Interviewer: An arginine in a loop of our target, a GON domain-containing protein, offers its backbone as a hydrogen-bond partner to a 90-residue minibinder.

The target sequence is: MANKQDLIGYCGLYCGDCVGHTETVANLTRDLRKELRRHRFDKMAEMMAKVPYFKEFENYDKCYSLLGTMVKLRCKRACRGNGGPPNCKIRSCSRKKKLDSCWQCENFSTCENLKFLETNHGVAHLKNLRKLKRHGPAAFVKGKKLWYEAK

The starting binder is: GHMTEAEFALFDEVAAILRAENTPEFNAKADTLIKIKNEIKATQKDDPDIADLDPMQIIWDLQFIYEQSVERFGKDSEASKKALAIIKAY

Folding the sequences together gives this model.
């Protein structure tokens, strides 16, 4: 059994909750595209688009392509396996300081390297880091983990 | 989608330009580029959507190679234009 503590990112986000690492959207879109190919929706969409009620089928090629991009949302390595941006400043800083994760850094609550995460995660990573500091990694993986949290 | 032989040739061409710099960093990037090419070629024969690849890692590696090419050779250089074309094809 994989150790869930290895899924704790350096920034406090949990890779077990990541759409990329779980591959959930990627698997669904792969399976959908397989069915669309099997049933020749490329041909059916051309015919159906001629009917006013089904005019949205004129967008089939773009939809199929977009689903194909979603099939690629797979991050198999996860954060601790060197997944994600190869030059991630959060990971490199934590490793240089020989920390397990940013919750062990004295300055994590005010760290500029963590600020860009606010766009997609709000303050979830900071709240997770506080939970990690307070309760430790073992309790953290068993408890509620945040992926997005408004300020 | 399936990459074409012309698109696969771009990998070799960019890798050659990177190896001509003859630094450990650029040689490693050239090796990465060829590894990615070979992984895509091996998998796309059977199923365009094979889940065995690590495509986010491939996209990140290709983007990083492109950014380093732009920094070293300029945005309009042969290497940078070809590296961008690889990203768009993938």
């Amino acid at each position: 059994m994989a150790n869930k503590q290895d899924l704790i990112g350096y920034c406090g986000l949990y890779c077990g909750d990541c759409v990329g690492h779980t591959e959930t959207v990627a698997n669904l879109t792969r399976d959908l595209r397989k069915e669309l190919r099997r049933h020749r929706f490329d041909k059916m969409a051309e015919m159906m688009a001629k009917v006013p009620y089904f005019k949205e089928f004129e967008n089939y090629d773009k939809c199929y392509s977009l689903l194909g991009t979603m099939v690629k949302l797979r991050c198999k390595r996860a954060c601790r396996g060197n997944g994600g941006p190869p030059n991630c400043k959060i990971r490199s800083c934590s490793r240089k300081k020989k920390l397990d994760s940013c919750w062990q850094c004295e300055n994590f609550s005010t760290c500029e390297n963590l600020k860009f995460l606010e766009t997609n995660h709000g303050v979830a990573h900071l709240k997770n880091l506080r939970k990690l500091k307070r309760h430790g990694p073992a309790a953290f993986v068993k408890g509620k983990k945040l992926w997005y949290e408004a300020k | 989608g399936h990459m074409t032989e012309a698109e696969f040739a771009l990998f070799d061409e960019v890798a050659a330009i990177l190896r001509a710099e003859n630094t450990p960093e650029f040689n490693a990037k050239a090796d990465t580029l060829i590894k990615i090419k070979n992984e895509i070629k091996a998998t796309q024969k059977d199923d365009p959507d094979i889940a065995d690849l690590d495509p986010m890692q491939i996209i990140w590696d290709l983007q990083f190679i492109y950014e380093q090419s732009v920094e070293r050779f300029g945005k309009d250089s042969e290497a940078s234009k070809k590296a961008l074309a690889i990203i768009k094809a993938y």

What surrounds that arginine?

Designer: Target Arg74 lies between basic residues, Lys72 on one side and Lys76 and Arg77 on the other. A binder loop reaches target Arg30, Arg33 and Arg37, while binder helix 3 runs from Arg74 toward target Pro85 and Pro86. Every structure and effect here is computed by prediction, not measured.

Interviewer: Is the D54L variant a stronger binder?

Designer: No, it's predicted to be weaker. Asp54, in the binder loop, rests against target Lys76, and with leucine the binder has no reliable placement. Losing a negative charge beside a basic patch is a plausible cause.

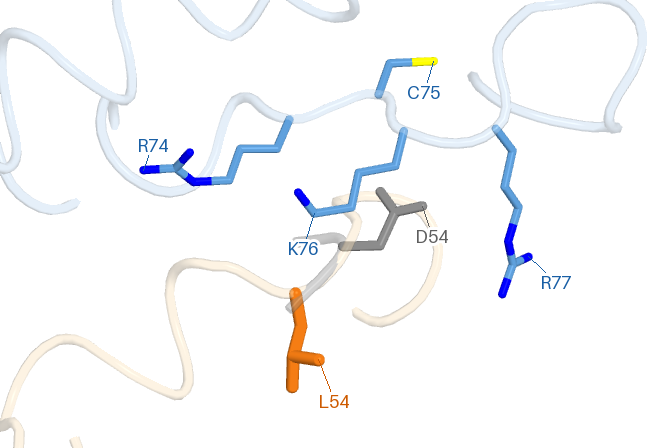
D54L is shown near target Arg74, Lys76 and Arg77, with the old side chain gray, the new one orange and target residues blue. Here and below, any dashes link polar atoms that lie close in one sampled model; the text goes by what most predictions agree on, which may be fewer bonds.

Interviewer: Is D49Y/D54Y better, worse or a tie?

Designer: Worse, by prediction. Besides replacing Asp54, it removes the binder loop's Asp49, which forms salt bridges with target Arg33 and Arg37. No dependable complex emerges. Neutral tyrosines probably suit these basic surroundings poorly, though the edits aren't separated.

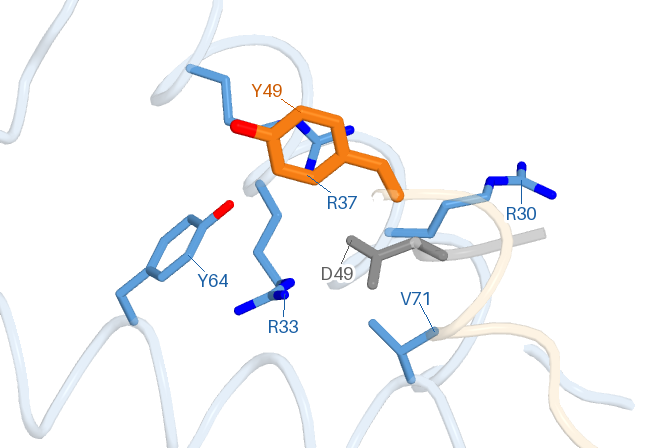
D49Y is laid onto the parent's pose near target Arg30, Arg33, Arg37 and Val71.

Interviewer: Is G1Y/W60Y likely to strengthen binding?

Designer: No, it's expected to weaken it. Binder Gly1 has no lasting target contact, while Trp60 on helix 3 lies against target Gly84 and Pro85. The variant's placement is uncertain. I suspect the smaller ring at 60, but neither edit appears alone.

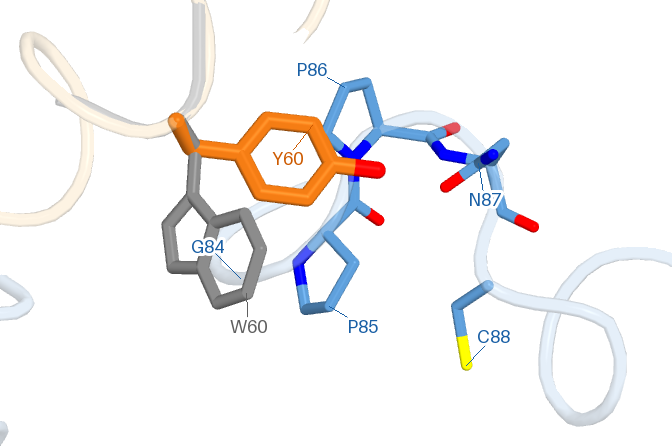
W60Y is laid onto the parent's pose beside target Gly84, Pro85 and Pro86.

Interviewer: Would P55S tighten or loosen the grip on the target?

Designer: Tighten it greatly, the prediction says, so this becomes the parent. Binder Pro55, at the start of helix 3, leans on target Lys72 and Arg74. Serine hydrogen-bonds to the Lys72 backbone and pairs its own backbone with that of Arg74. Proline lacks an amide hydrogen, so supplying one may explain the gain. The binder loop also picks up contacts with target Arg30.

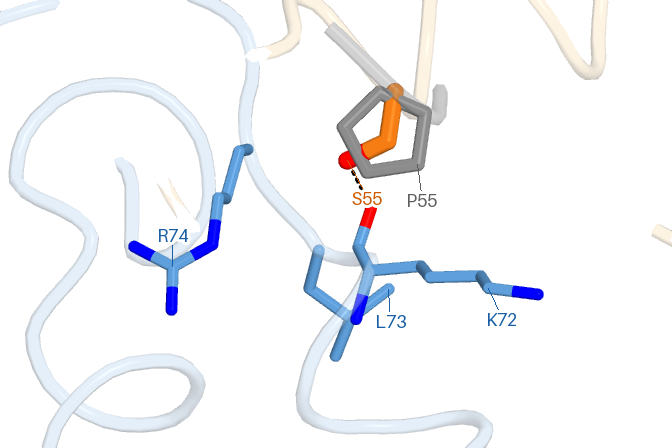
P55S is shown with target Lys72, Leu73 and Arg74.

Interviewer: Does A51S make that parent a stronger binder?

Designer: No, it's predicted to bind about as well, and isn't kept. This binder loop position still touches target Arg30, while its backbone hydrogen bond moves from target Lys76 to Arg74. Some neighbouring loop contacts disappear at no evident cost.

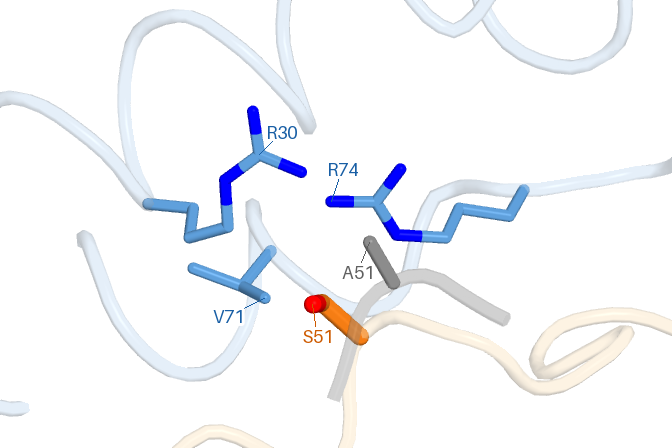
A51S is shown with target Arg30, Val71 and Arg74.

Interviewer: How would you tag P48W/D49Y/A51E/D54Y: better, worse or tie?

Designer: Far worse, as modelled. In the parent, binder Pro48 meets target Arg37, Ala51 meets target Arg30, and Asp49 keeps its salt bridges. Binder Asp54 now pairs with target Arg77 and hydrogen-bonds to the backbone there. The variant finds no convincing pose, plausibly because both aspartates go, though any of the edits could contribute.

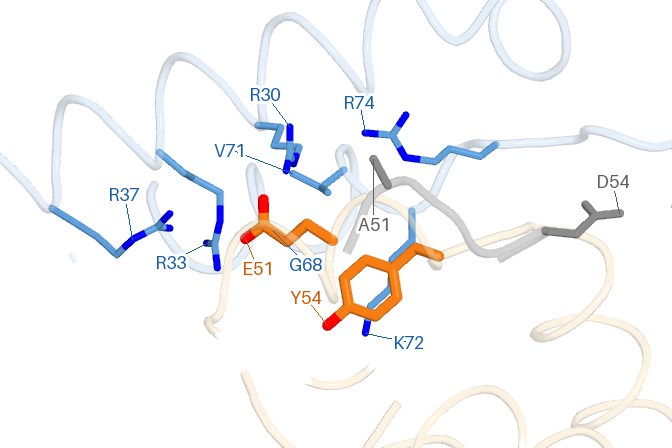
A51E and D54Y are laid onto the parent's pose, with target Arg30, Arg33, Lys72 and Arg74.

Interviewer: Is P48Y/S55Y/Q57E/I59Y likely to strengthen binding?

Designer: No, predicted binding is much weaker. Along with Pro48 and Ser55, the binder loses Gln57, which hydrogen-bonds to the backbone of target Gly84, and Ile59, which grazes target Lys72. Tyrosines may crowd the start of helix 3, but without a trustworthy pose that remains a guess.

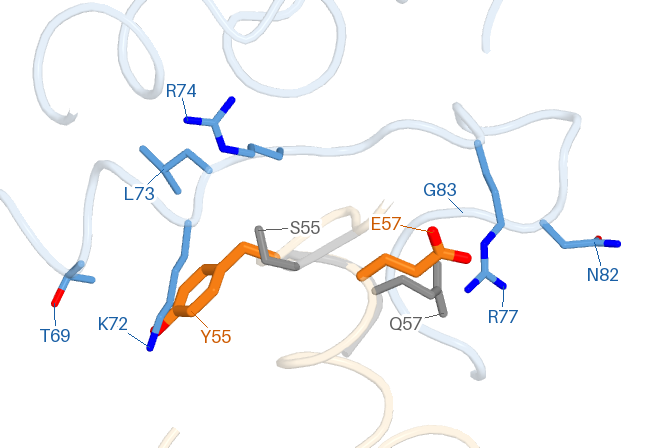
Q57E and S55Y are laid onto the parent's pose near target Lys72, Arg74, Arg77 and Gly83.

Interviewer: Would I50M/A51S tighten or loosen the grip?

Designer: Neither, going by the prediction, so the parent stays. In the binder loop, Ile50 only brushes target Val71 and Arg74, and methionine finds no regular partner. Ser51 keeps just glancing contacts. Both positions seem to carry little load.

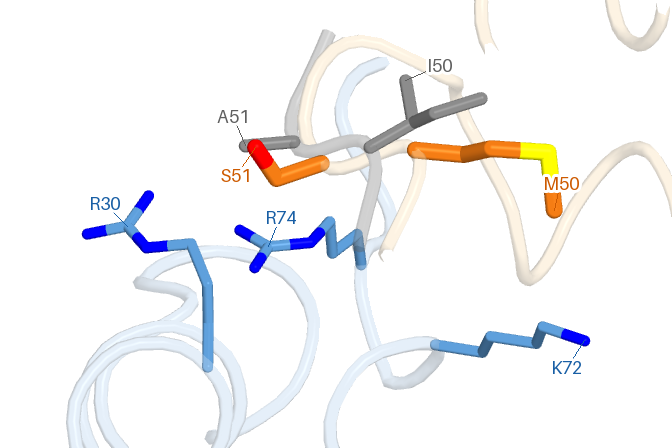
I50M and A51S are shown with target Arg30, Lys72 and Arg74.

Interviewer: Is the I50M/D61N variant a stronger binder?

Designer: Yes, it's predicted to be stronger, and both edits carry forward. Binder Met50 again has no settled contact. On helix 3, Asp61 scarcely reaches target Pro86, whereas asparagine sits against it. A neutral amide should cost less than a charge beside that nonpolar ring. D61N is the likelier contributor, although it never appears alone.

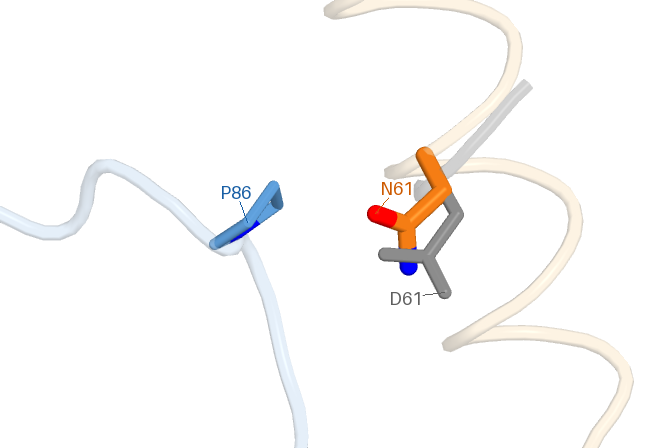
D61N is shown beside target Pro86.

Interviewer: Better, worse or tie for Y90K?

Designer: Far worse, in the prediction. The binder's terminal Tyr90 lies along target Lys72 and hydrogen-bonds to it through its backbone. Lysine keeps that bond but loses the packing and brings positive charges together, which probably repel.

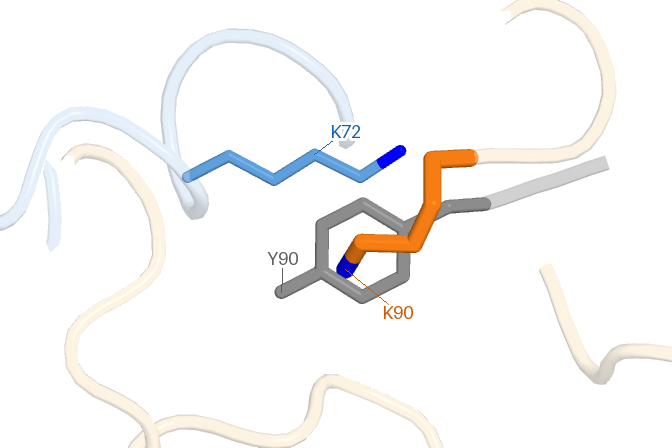
Y90K is shown beside target Lys72.

Interviewer: Is P48Q likely to strengthen binding?

Designer: No, it's predicted to weaken it. Binder Pro48 only skims target Arg37 in this parent, and glutamine makes fuller contact, so the contacts don't explain the loss. Perhaps proline's rigidity helps shape the loop.

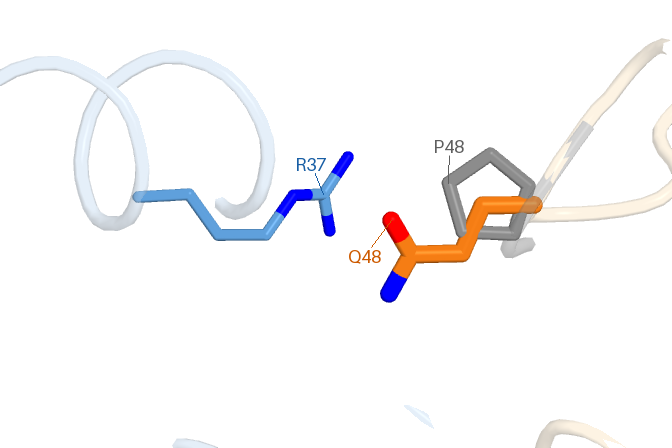
P48Q is shown beside target Arg37.

Interviewer: Would D52W/L53Q tighten or loosen the grip?

Designer: Loosen it sharply, as computed. Both binder loop residues lightly touch target Lys76 beforehand. Tryptophan settles against target Lys72 instead, while glutamine stays marginal. Losing an acid near lysine, or a leucine that may support the loop, could be responsible.

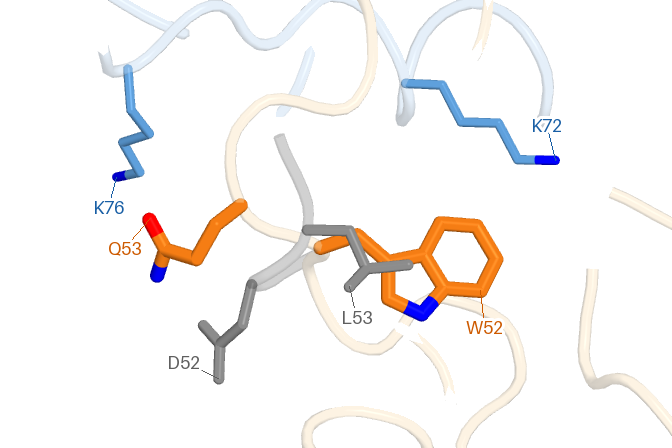
D52W and L53Q are shown with target Lys72 and Lys76.

Interviewer: Is the K81Q variant a stronger binder?

Designer: No, it's expected to bind about as well, and the parent stands. Position 81 is on binder helix 4, where neither side chain consistently reaches the target.

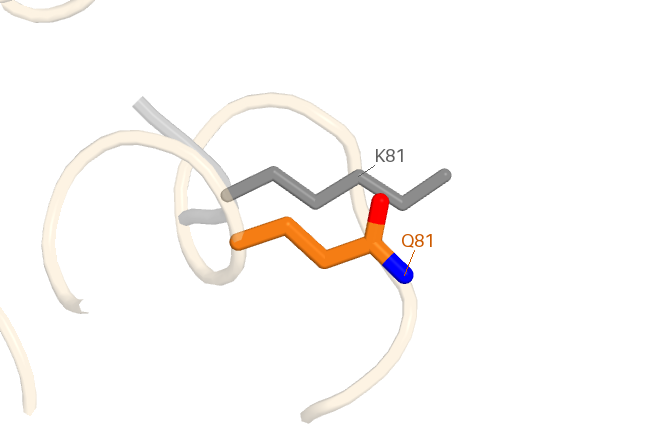
K81Q is shown with no target residue close enough to draw.

Interviewer: Which tag fits T32I/A51S/Q57T/K81Q: better, worse or tie?

Designer: Better, by prediction, making it the parent. Binder Gln57 contacts only target Arg77 by this stage. Threonine also reaches target Gly83 and restores the hydrogen bond to the Gly84 backbone. The other edited residues make no stable target contact. On binder helix 2, Glu39 gains a salt bridge with target Arg77, and Lys35 no longer sits near that like charge. Q57T is a plausible contributor, since A51S and K81Q each tie alone, but T32I could act indirectly.

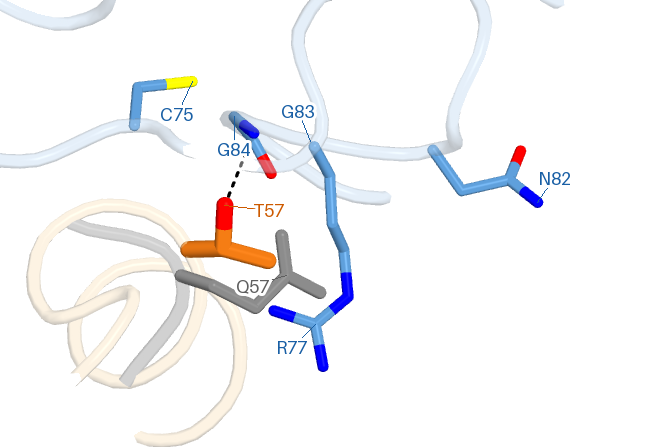
Q57T is shown with target Arg77, Gly83 and Gly84.

Interviewer: Is M56Y likely to strengthen binding?

Designer: No, modelled binding is far weaker. Met56 on binder helix 3 nestles against target Leu73, Arg74 and Cys75. Tyrosine keeps the Arg74 backbone bond and adds one to target Lys72, but its packing shifts to Cys75 and Gly84. Salt bridges from binder Glu39 and Asp47 vanish. The rigid ring may displace the binder where flexible methionine fits.

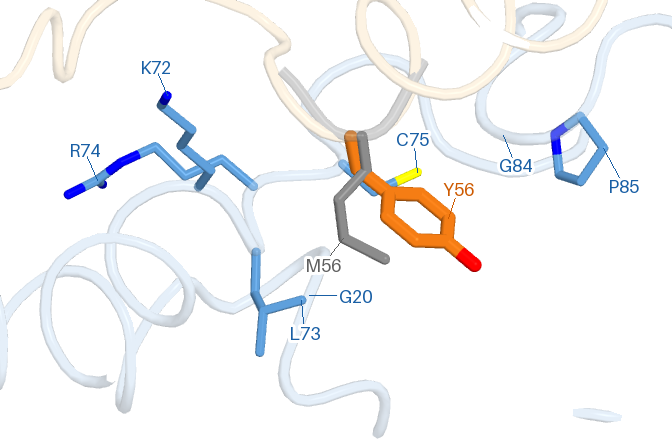
M56Y is shown with target Lys72, Leu73, Arg74, Cys75 and Gly84.

Interviewer: Which design comes out best overall?

Designer: The one carrying T32I/I50M/A51S/P55S/Q57T/D61N/K81Q, predicted to be far better than the start, with a confidently modelled interface.

Its sequence is: GHMTEAEFALFDEVAAILRAENTPEFNAKADILIKIKNEIKATQKDDPDMSDLDSMTIIWNLQFIYEQSVERFGKDSEASQKALAIIKAY

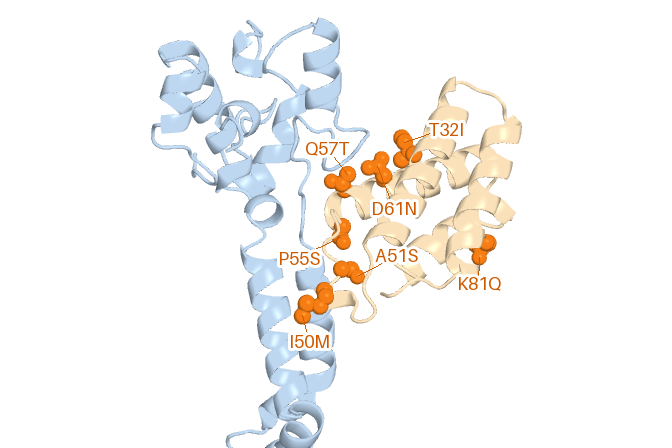
The final complex shows the target in pale blue and the binder in pale orange, with side chains that differ from the start as orange spheres.

Interviewer: What does this target want from a binder?

Designer: The predictions favor backbone pairing with target Arg74, through a small serine at binder position 55 and a flexible methionine at 56. They favor binder acids facing the basic surface: Asp47 and Asp49 toward target Arg37, Asp49 also toward Arg33, Asp52 toward Lys76, and Glu39 and Asp54 toward Arg77.

The target's stretch from Gly83 to Asn87 takes neutral binder partners, polar Thr57 and Asn61 alongside aromatic Trp60 and Phe64. Binder Tyr90 and Pro48 are best kept, while positions 50, 51 and 81 appear tolerant. The predictions argue against swapping the binder's loop acids for bulky neutral residues, and against proline at 55, tyrosine at 56 or a positive charge at 90.